# Side-chain substitutions in a minibinder against mycothiol-dependent maleylpyruvate isomerase

The site on this Actinomycetota enzyme, mycothiol-dependent maleylpyruvate isomerase, poses a problem of mixed chemistry. Its mostly helical surface sets alanines, leucines and tryptophans among arginines and acidic residues, so a binder must cover nonpolar ground while accommodating charges of both signs. The starting design is a 76-residue minibinder that meets the site with two helices.

Target sequence: MNQDENRTEHEPDLAPDLARDLARDLAGATASHRRLIDAVQDLGDPEAAAPSLLANWSVGHVLTHLARNADSHVRMIAAAEAGTVADQYEDGTTGRAAEIERGAHRPAAELVDDVVSSIDRLEACWGATSPAGWAGEGMTVGGLAPISDLPFRRWRETEVHHFDLGLGSGLAYGIGCWPDDYVRLELGRLLMQWSSRRPMGLTQLPVEATAADDRTRLGWLLGRIEIVGLPAAGIFQ

Starting design: KKKLRDMLWEEFEEYYKKFKKDYNEVKSSPDSDDDEDREERRERKRELIDDFFDKLREFYLRIRDVDKNDDDDDDN

Computed backbone of the complex, before any changes:
Amino acid sequence: MNQDENRTEHEPDLAPDLARDLARDLAGATASHRRLIDAVQDLGDPEAAAPSLLANWSVGHVLTHLARNADSHVRMIAAAEAGTVADQYEDGTTGRAAEIERGAHRPAAELVDDVVSSIDRLEACWGATSPAGWAGEGMTVGGLAPISDLPFRRWRETEVHHFDLGLGSGLAYGIGCWPDDYVRLELGRLLMQWSSRRPMGLTQLPVEATAADDRTRLGWLLGRIEIVGLPAAGIFQ
Amino acid sequence: KKKLRDMLWEEFEEYYKKFKKDYNEVKSSPDSDDDEDREERRERKRELIDDFFDKLREFYLRIRDVDKNDDDDDDN
């Protein structure tokens, strides 16, 4: 069923299943925010300057990105509350990259304060968003998206970049940092994305990915984990 | 603490089941050619949706409070 068909009525309509998804995603993203803060609250300057698991990005770059991403969601939601559509990043991808670089080299305490305060603003925004706001749209870097999908997209941002920080130890390190509910939900979304990029009749994952456990499979689909015998999945960036 | 989040979710899910039932009853009611009946159905749908977002906001604010307190005993 195409969601556009449900929106061709004279008035905005919220399908009950989408309403439940919104509540679930808000709760998941908020829990992810707490785990992220716990992971970085005692960060020191040497750790902030250290390389992350992302090429050419330090821990400070990842943290700066997460803070600016939260602000970008607030910006899109605020526009939707006013009945308009805003671009996620005012100066496009070049402005985004420049802002991340400017912020990345700050002391750890400033990086952490920025993450915490940006999360507080986003969560306040979520708590204040009206039905009209949730029914609106924003212009993400990937195109027009429903505001109601932004909590899951934030959840993804915080989980994926939590991995990228390369912090933690033992079972909490790497793909172990992802909670089971996020793994299940994101796998479902990425499997649909995988299928949409394949010719009809070739929509199954390679056998090596199917044989992997869920966290390894998710990591491969996210471009974060290599699976022996497979090239990169090429669907997530 | 995780127990509190589960209780809040279960409470919200009980409400959601009632909302879904009520919303589907409005949608499946016999349709009439009468303009007044159609407007009454649209009004009932709006009321159900408005109530849902009030409950969503209540749920979210309670979840946020639990998650904040669970992690910040000393920094309150």

Every structure and binding outcome here comes from computation, and nothing has been measured. Each mutant is made from, and compared with, the best design so far, called the working design. Substitutions always refer to the binder.

## I49D/Y60N

Both positions lie in helix 2. Ile49 only grazes target Asp13 and Leu14, whereas Tyr60 rests against target Leu26, Thr30, Glu123, Trp126 and Gly127 and hydrogen-bonds to Thr30. What I49D/Y60N produces is much weaker predicted binding, and it is discarded.

The mutant has no reliable bound arrangement. Asparagine is probably too short to replace the ring, and Asp49 may be repelled by target Asp13, but the two effects cannot be separated.

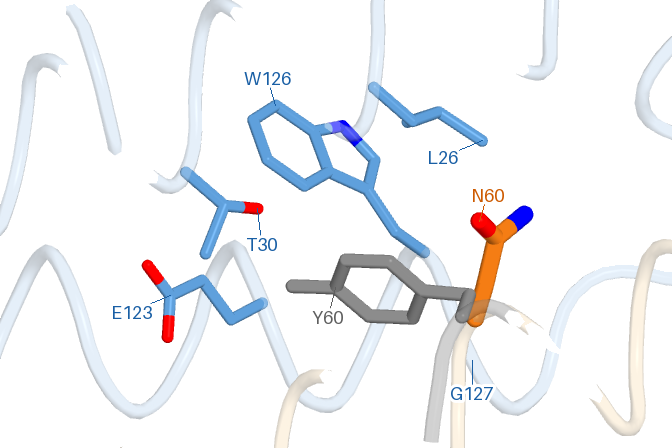
Y60N beside target Leu26, Thr30, Glu123, Trp126 and Gly127, with the old side chain gray, the new one orange and target residues blue. These views use one predicted model apiece and draw its polar contacts as dashes; the discussion ignores those that don't recur across predictions.

## Y60R

This substitution alone replaces the same tyrosine, whose ring spans the target helices bearing Thr30 and Trp126. The predicted effect is strongly unfavorable for binding, so Tyr60 stays.

Again the binder cannot be placed with confidence. Arginine has length and hydrogen-bond donors, which suggests that the missing feature is an uncharged aromatic ring suited to this partly nonpolar patch.

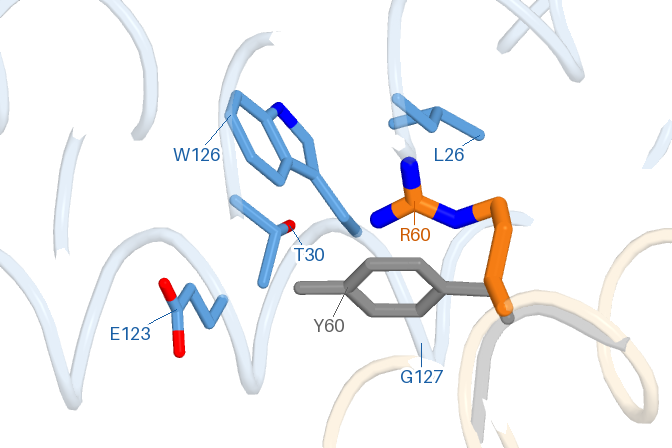
Y60R, laid onto the earlier design's pose, with target Leu26, Thr30, Glu123, Trp126 and Gly127.

## R57H

Arg57, in helix 2, hydrogen-bonds to the backbone of target Gly127. The R57H mutant shows far poorer predicted binding and is dropped.

No dependable complex emerges. Histidine is shorter, stiffer and mostly neutral, and may be a poor match for backbone carbonyls near the end of a target helix.

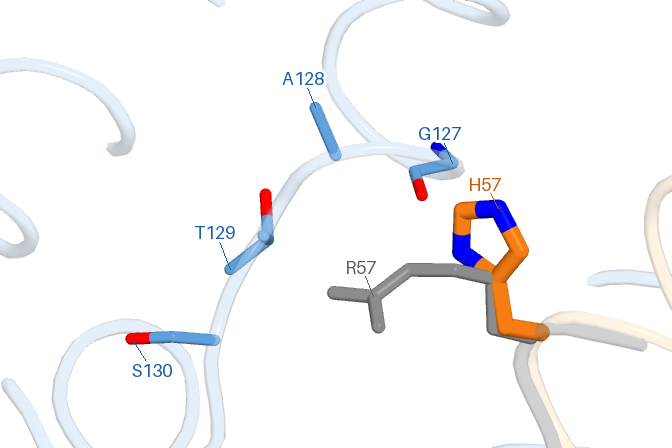
R57H near target Gly127, Ala128, Thr129 and Ser130.

## R64L

Arg64, in helix 2, lies against target Glu123 and hydrogen-bonds to its backbone. In the calculations, R64L is predicted to strengthen binding, and it becomes the working design.

Leu64 keeps the packing on Glu123 without the hydrogen bond. Binder Asp67 gains a salt bridge to target Arg34 and leaves Thr30, while binder Ile63 and Lys68 lose target Ala27 and Asp120, respectively. Leucine may cover the aliphatic part of the glutamate at less cost in flexibility and desolvation than arginine.

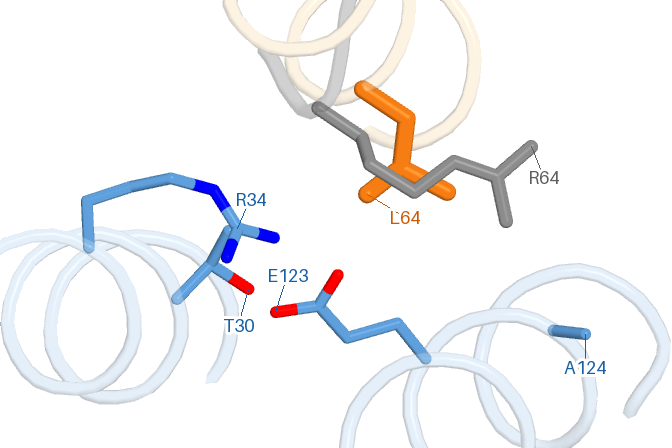
R64L with target Thr30, Arg34, Glu123 and Ala124.

## K68R

Lys68, in helix 2, now has no lasting contact with the target. In the K68R mutant, predicted recognition of the target is essentially intact, and the working design stands.

Arg68 finds no steady partner either, although binder Arg57 picks up target Ala128. Exchanging cations at an unengaged position appears to matter little.

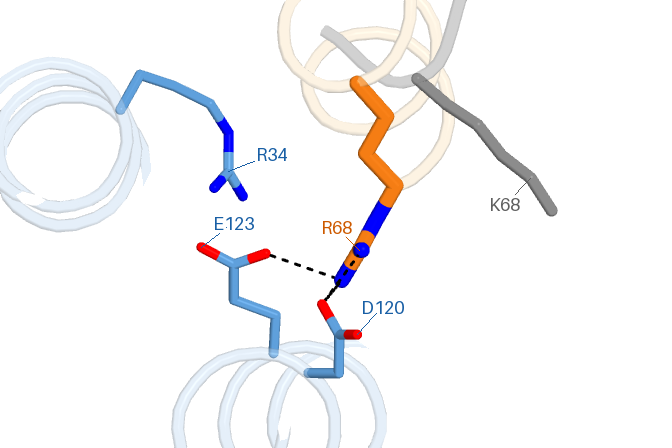
K68R with target Arg34, Asp120 and Glu123.

## D50L

Asp50, in helix 2, makes no persistent target contact. D50L yields practically unaltered predicted binding and is not carried forward.

Leu50 reaches target Pro131, while the salt bridge from binder Lys45 to target Asp13 disappears. The added nonpolar contact may be too peripheral to help, or may be offset by that loss.

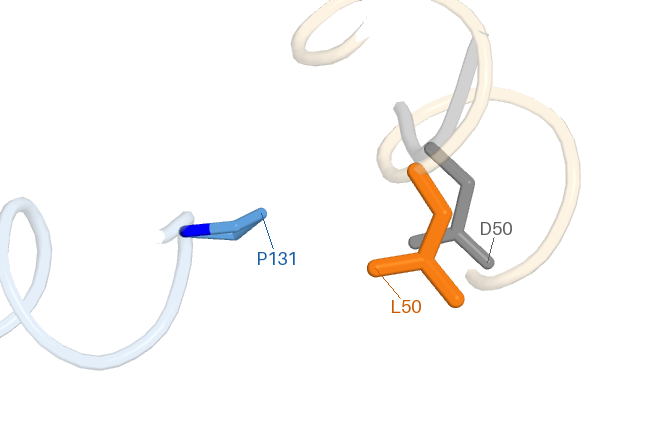
D50L beside target Pro131.

## R46Q/F53V

In helix 2 of the working design, Arg46 has no stable partner on the target, while Phe53 sits against target Leu14, Pro131 and Trp134. The computed effect of the pair is highly unfavorable for binding, and both are rejected.

Gln46 remains unengaged, and Val53 retains only Pro131. Binder Trp9, Lys45 and Phe59 also lose target Arg20, Asp13 and Ala27, respectively. An underfilled hydrophobic hollow around the small valine is the likeliest cause, though neither substitution is tested alone.

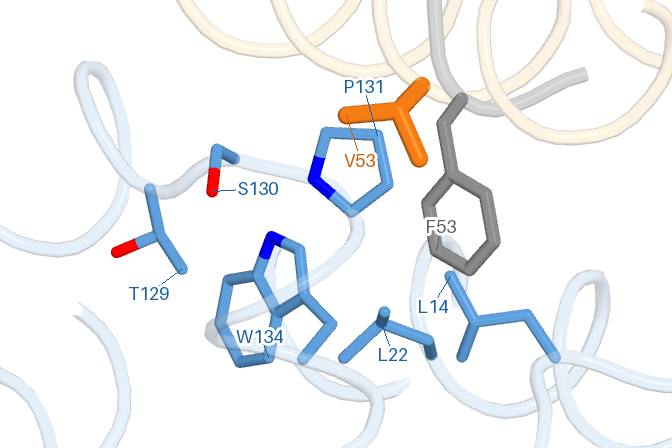
F53V among target Leu14, Leu22, Thr129, Ser130, Pro131 and Trp134.

## E14D

Binder Glu14, in helix 1, does not engage the target. The E14D mutant shows about the same predicted binding, so the glutamate remains.

Binder Asp14 is equally uninvolved. Shortening an acidic side chain away from the interface presumably changes little that the target can sense.

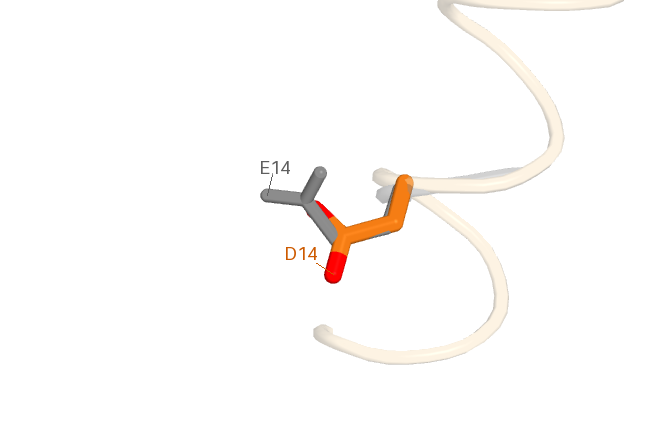
E14D, with no target residue close enough to be drawn.

## R5Q

Arg5, in helix 1, makes only a glancing contact with target Arg34. R5Q is predicted to weaken binding greatly and is set aside.

Gln5 has no steady contact, and in helix 2, Leu56 loses target Leu26 and Phe59 loses target Ala23. An indirect effect on the seating of the helices is possible, but the contacts do not explain so large a drop.

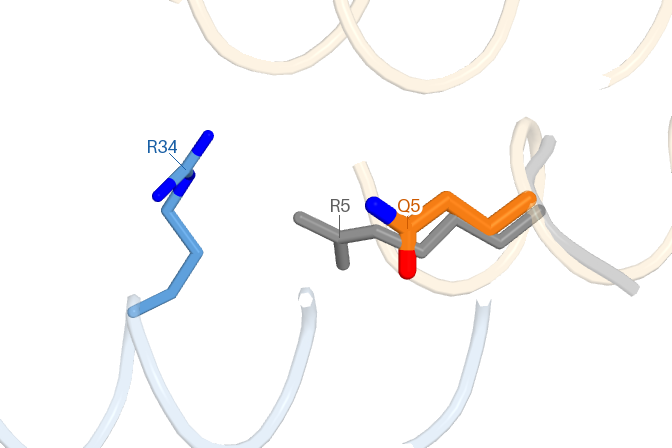
R5Q near target Arg34.

## E13D/Y16W

In helix 1, Glu13 forms a salt bridge with target Arg20. Tyr16 lies on target Pro16 and Arg20 and hydrogen-bonds to Asp17 and the Pro16 backbone. With E13D/Y16W, modelled recognition is roughly preserved, and the working design is kept.

Binder Asp13 maintains the salt bridge, and Trp16 keeps the tyrosine's contacts except the hydrogen bond to Asp17. Binder Lys45 loses target Asp13, and binder Leu56 loses target Leu26. Conserving an acid and an aromatic ring seems sufficient here.

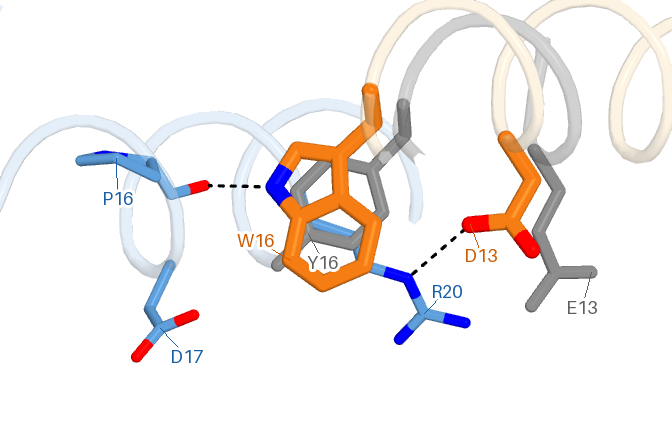
Y16W and E13D with target Pro16, Asp17 and Arg20.

## L56M

Leu56, in helix 2, nestles against target Leu22, Ala23 and Leu26. What L56M produces is little change in expected binding, and it is not adopted.

Met56 holds Leu22 and Ala23 but not Leu26. Binder Tyr16 loses its hydrogen bond to the target Pro16 backbone, binder Lys20 leaves that proline, and binder Lys45 releases target Asp13. A hydrophobic side chain of similar size apparently serves about as well.

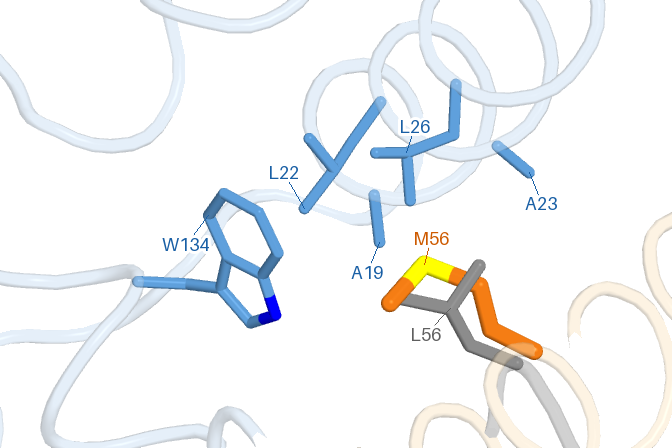
L56M with target Ala19, Leu22, Ala23, Leu26 and Trp134.

## K20R

Binder Lys20, in helix 1, touches target Pro16 and forms a salt bridge with Asp17. The predicted effect of K20R is close to neutral for binding, so lysine is retained.

The new arginine reproduces both interactions, suggesting that either long cation suits this position.

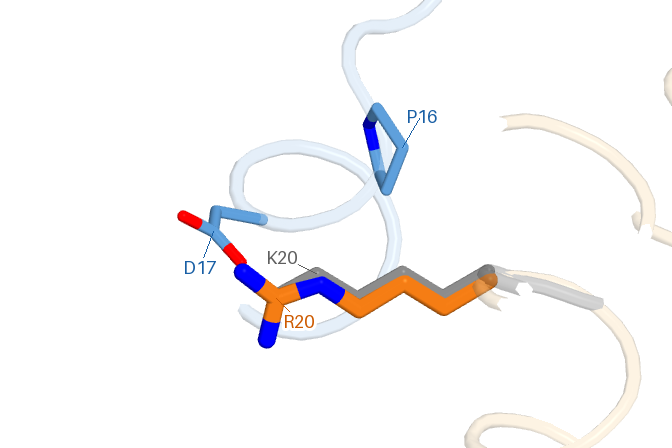
K20R beside target Pro16 and Asp17.

## F52I/D67A

In helix 2, Phe52 contacts target Leu14 and Ala19, and Asp67 both leans on target Arg34 and forms a salt bridge with it. The F52I/D67A mutant shows better predicted binding and becomes the working design, with R64L retained.

Ile52 keeps only Ala19, and Ala67 touches Arg34 without a salt bridge. In helix 1, Phe12 gains target Ala19 and Arg20, and Tyr16 gains packing on target Asp17. Binder Lys20, Lys45 and Leu56 lose target Pro16, Asp13 and Leu26, respectively. The smaller isoleucine may let helix 1 settle closer, and alanine may stabilize helix 2, but neither can be credited separately.

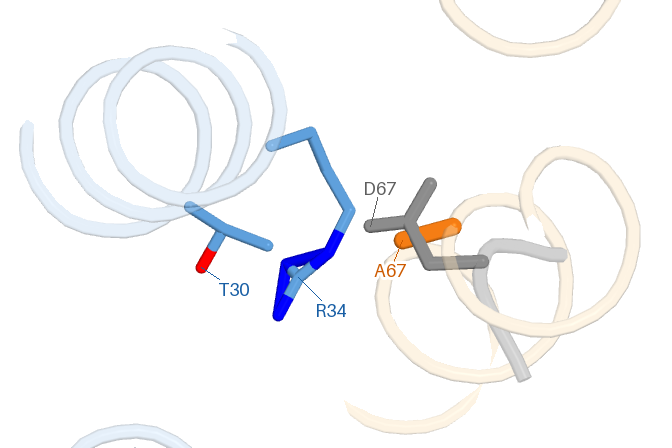
D67A with target Thr30 and Arg34.

## R42K/R57K

In helix 2, Arg42 has no regular target contact, while Arg57 still hydrogen-bonds to the backbone of target Gly127. R42K/R57K is computed to leave binding nearly unchanged and is not kept.

Lys42 stays unengaged, and Lys57 rests on target Ala128 without the hydrogen bond. That bond therefore appears dispensable in this setting.

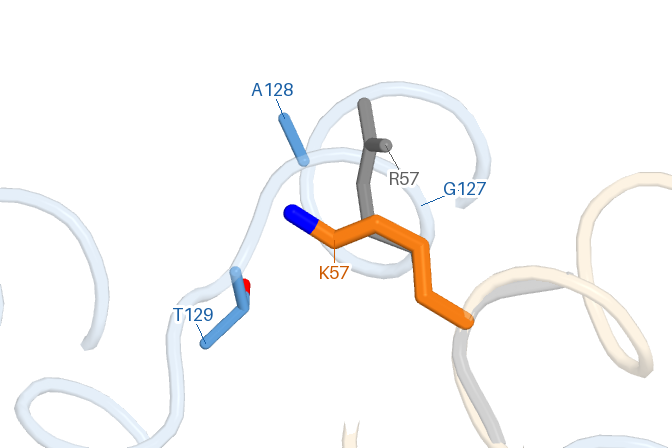
R57K, from the double mutant, with target Gly127, Ala128 and Thr129.

## R57K

Here the arginine that bonds to the target Gly127 backbone is replaced on its own. Predicted recognition of the target is again about intact, and Arg57 stays.

Lys57 merely brushes target Gly127, Ala128 and Thr129. Since lysine is tolerated where histidine, in an earlier background, is not, a long, flexible cation probably matters more than the specific hydrogen bond.

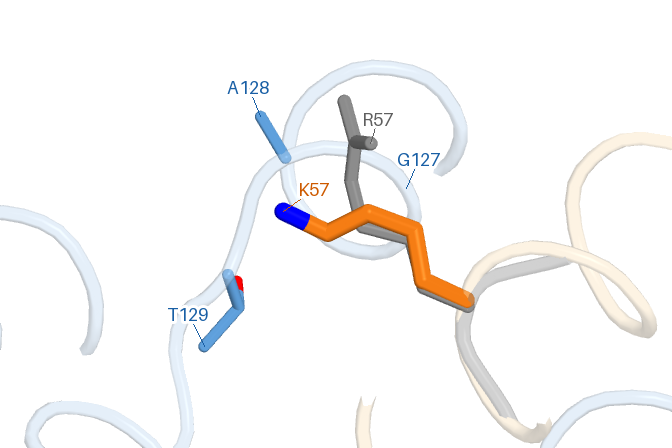
R57K near target Gly127, Ala128 and Thr129.

## K20R

In the current working design, binder Lys20 contacts the target only through its salt bridge to Asp17. K20R once more produces virtually unaltered predicted binding and is left out.

Arginine preserves the salt bridge, consistent with charge mattering more than the shape of the charged group.

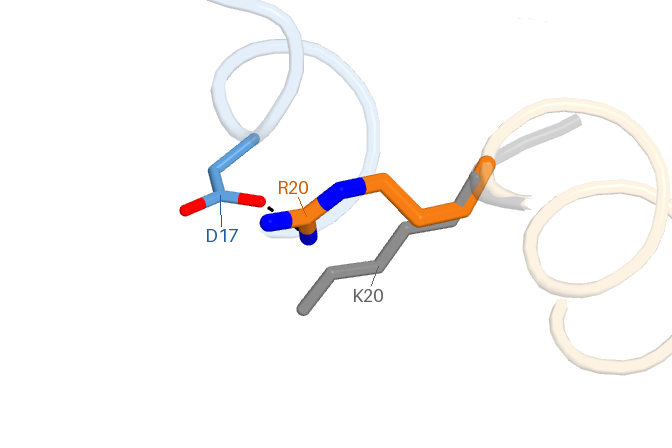
K20R beside target Asp17.

## E13K/K20A

Binder Glu13 and Lys20, both in helix 1, form salt bridges with target Arg20 and Asp17, respectively. The predicted effect of E13K/K20A is unfavorable for binding, and the pair is rejected.

Neither new residue holds a target contact, and binder Trp9 and Phe12 both lose their packing on target Arg20. Lys13 may repel that arginine, while Ala20 cannot pair with Asp17. The loss of charge complementarity is a plausible cause, though each substitution's share is unknown.

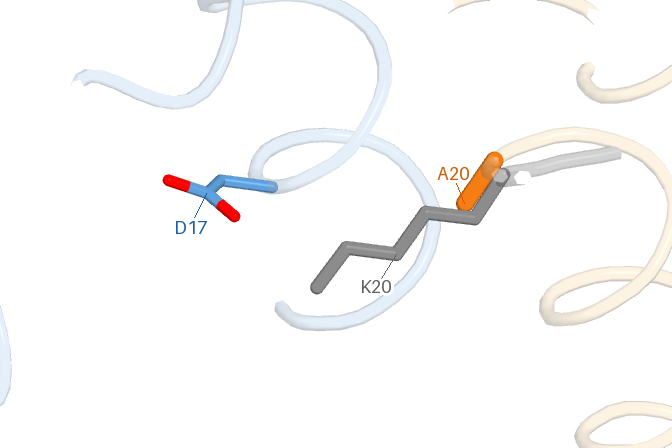
K20A beside target Asp17.

## The final design

The best design overall carries F52I/R64L/D67A. Its predicted binding is far better than that of the starting design, and its interface is modelled with confidence.

Final design: KKKLRDMLWEEFEEYYKKFKKDYNEVKSSPDSDDDEDREERRERKRELIDDIFDKLREFYLRILDVAKNDDDDDDN

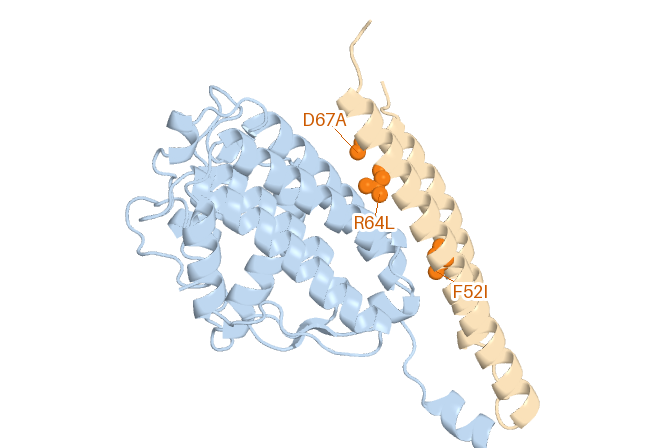
The whole final complex, with the target pale blue, the binder pale orange and the side chains that differ from the start as orange spheres.

## What this target wants from a binder

The predictions favor a nonpolar core built around aromatic residues in helix 2. Tyr60 covers target Leu26, Thr30, Trp126 and Gly127 and hydrogen-bonds to Thr30, while Phe53 fills the hollow formed by target Leu14, Leu18, Ala19, Leu22, Pro131 and Trp134. Around them, the models favor leucine over arginine at binder position 64, accept leucine or methionine at 56, and prefer Ile52 and Ala67 as a pair. Position 57 appears to need arginine or lysine.

In helix 1, Trp9, Phe12 and an aromatic residue at 16 cover the target surface from Asp17 to Arg24. The predictions favor flanking them with an acid at binder position 13, facing target Arg20, and a cation at 20, facing target Asp17.

The models argue against arginine at binder position 60, histidine at 57 and, for reasons that remain unclear, glutamine at 5. They also disfavor shrinking Tyr60 or Phe53 and removing both helix 1 salt bridges, although that evidence comes from double mutants. Conservative exchanges at the unengaged binder positions 14, 42 and 68 offer no predicted gain.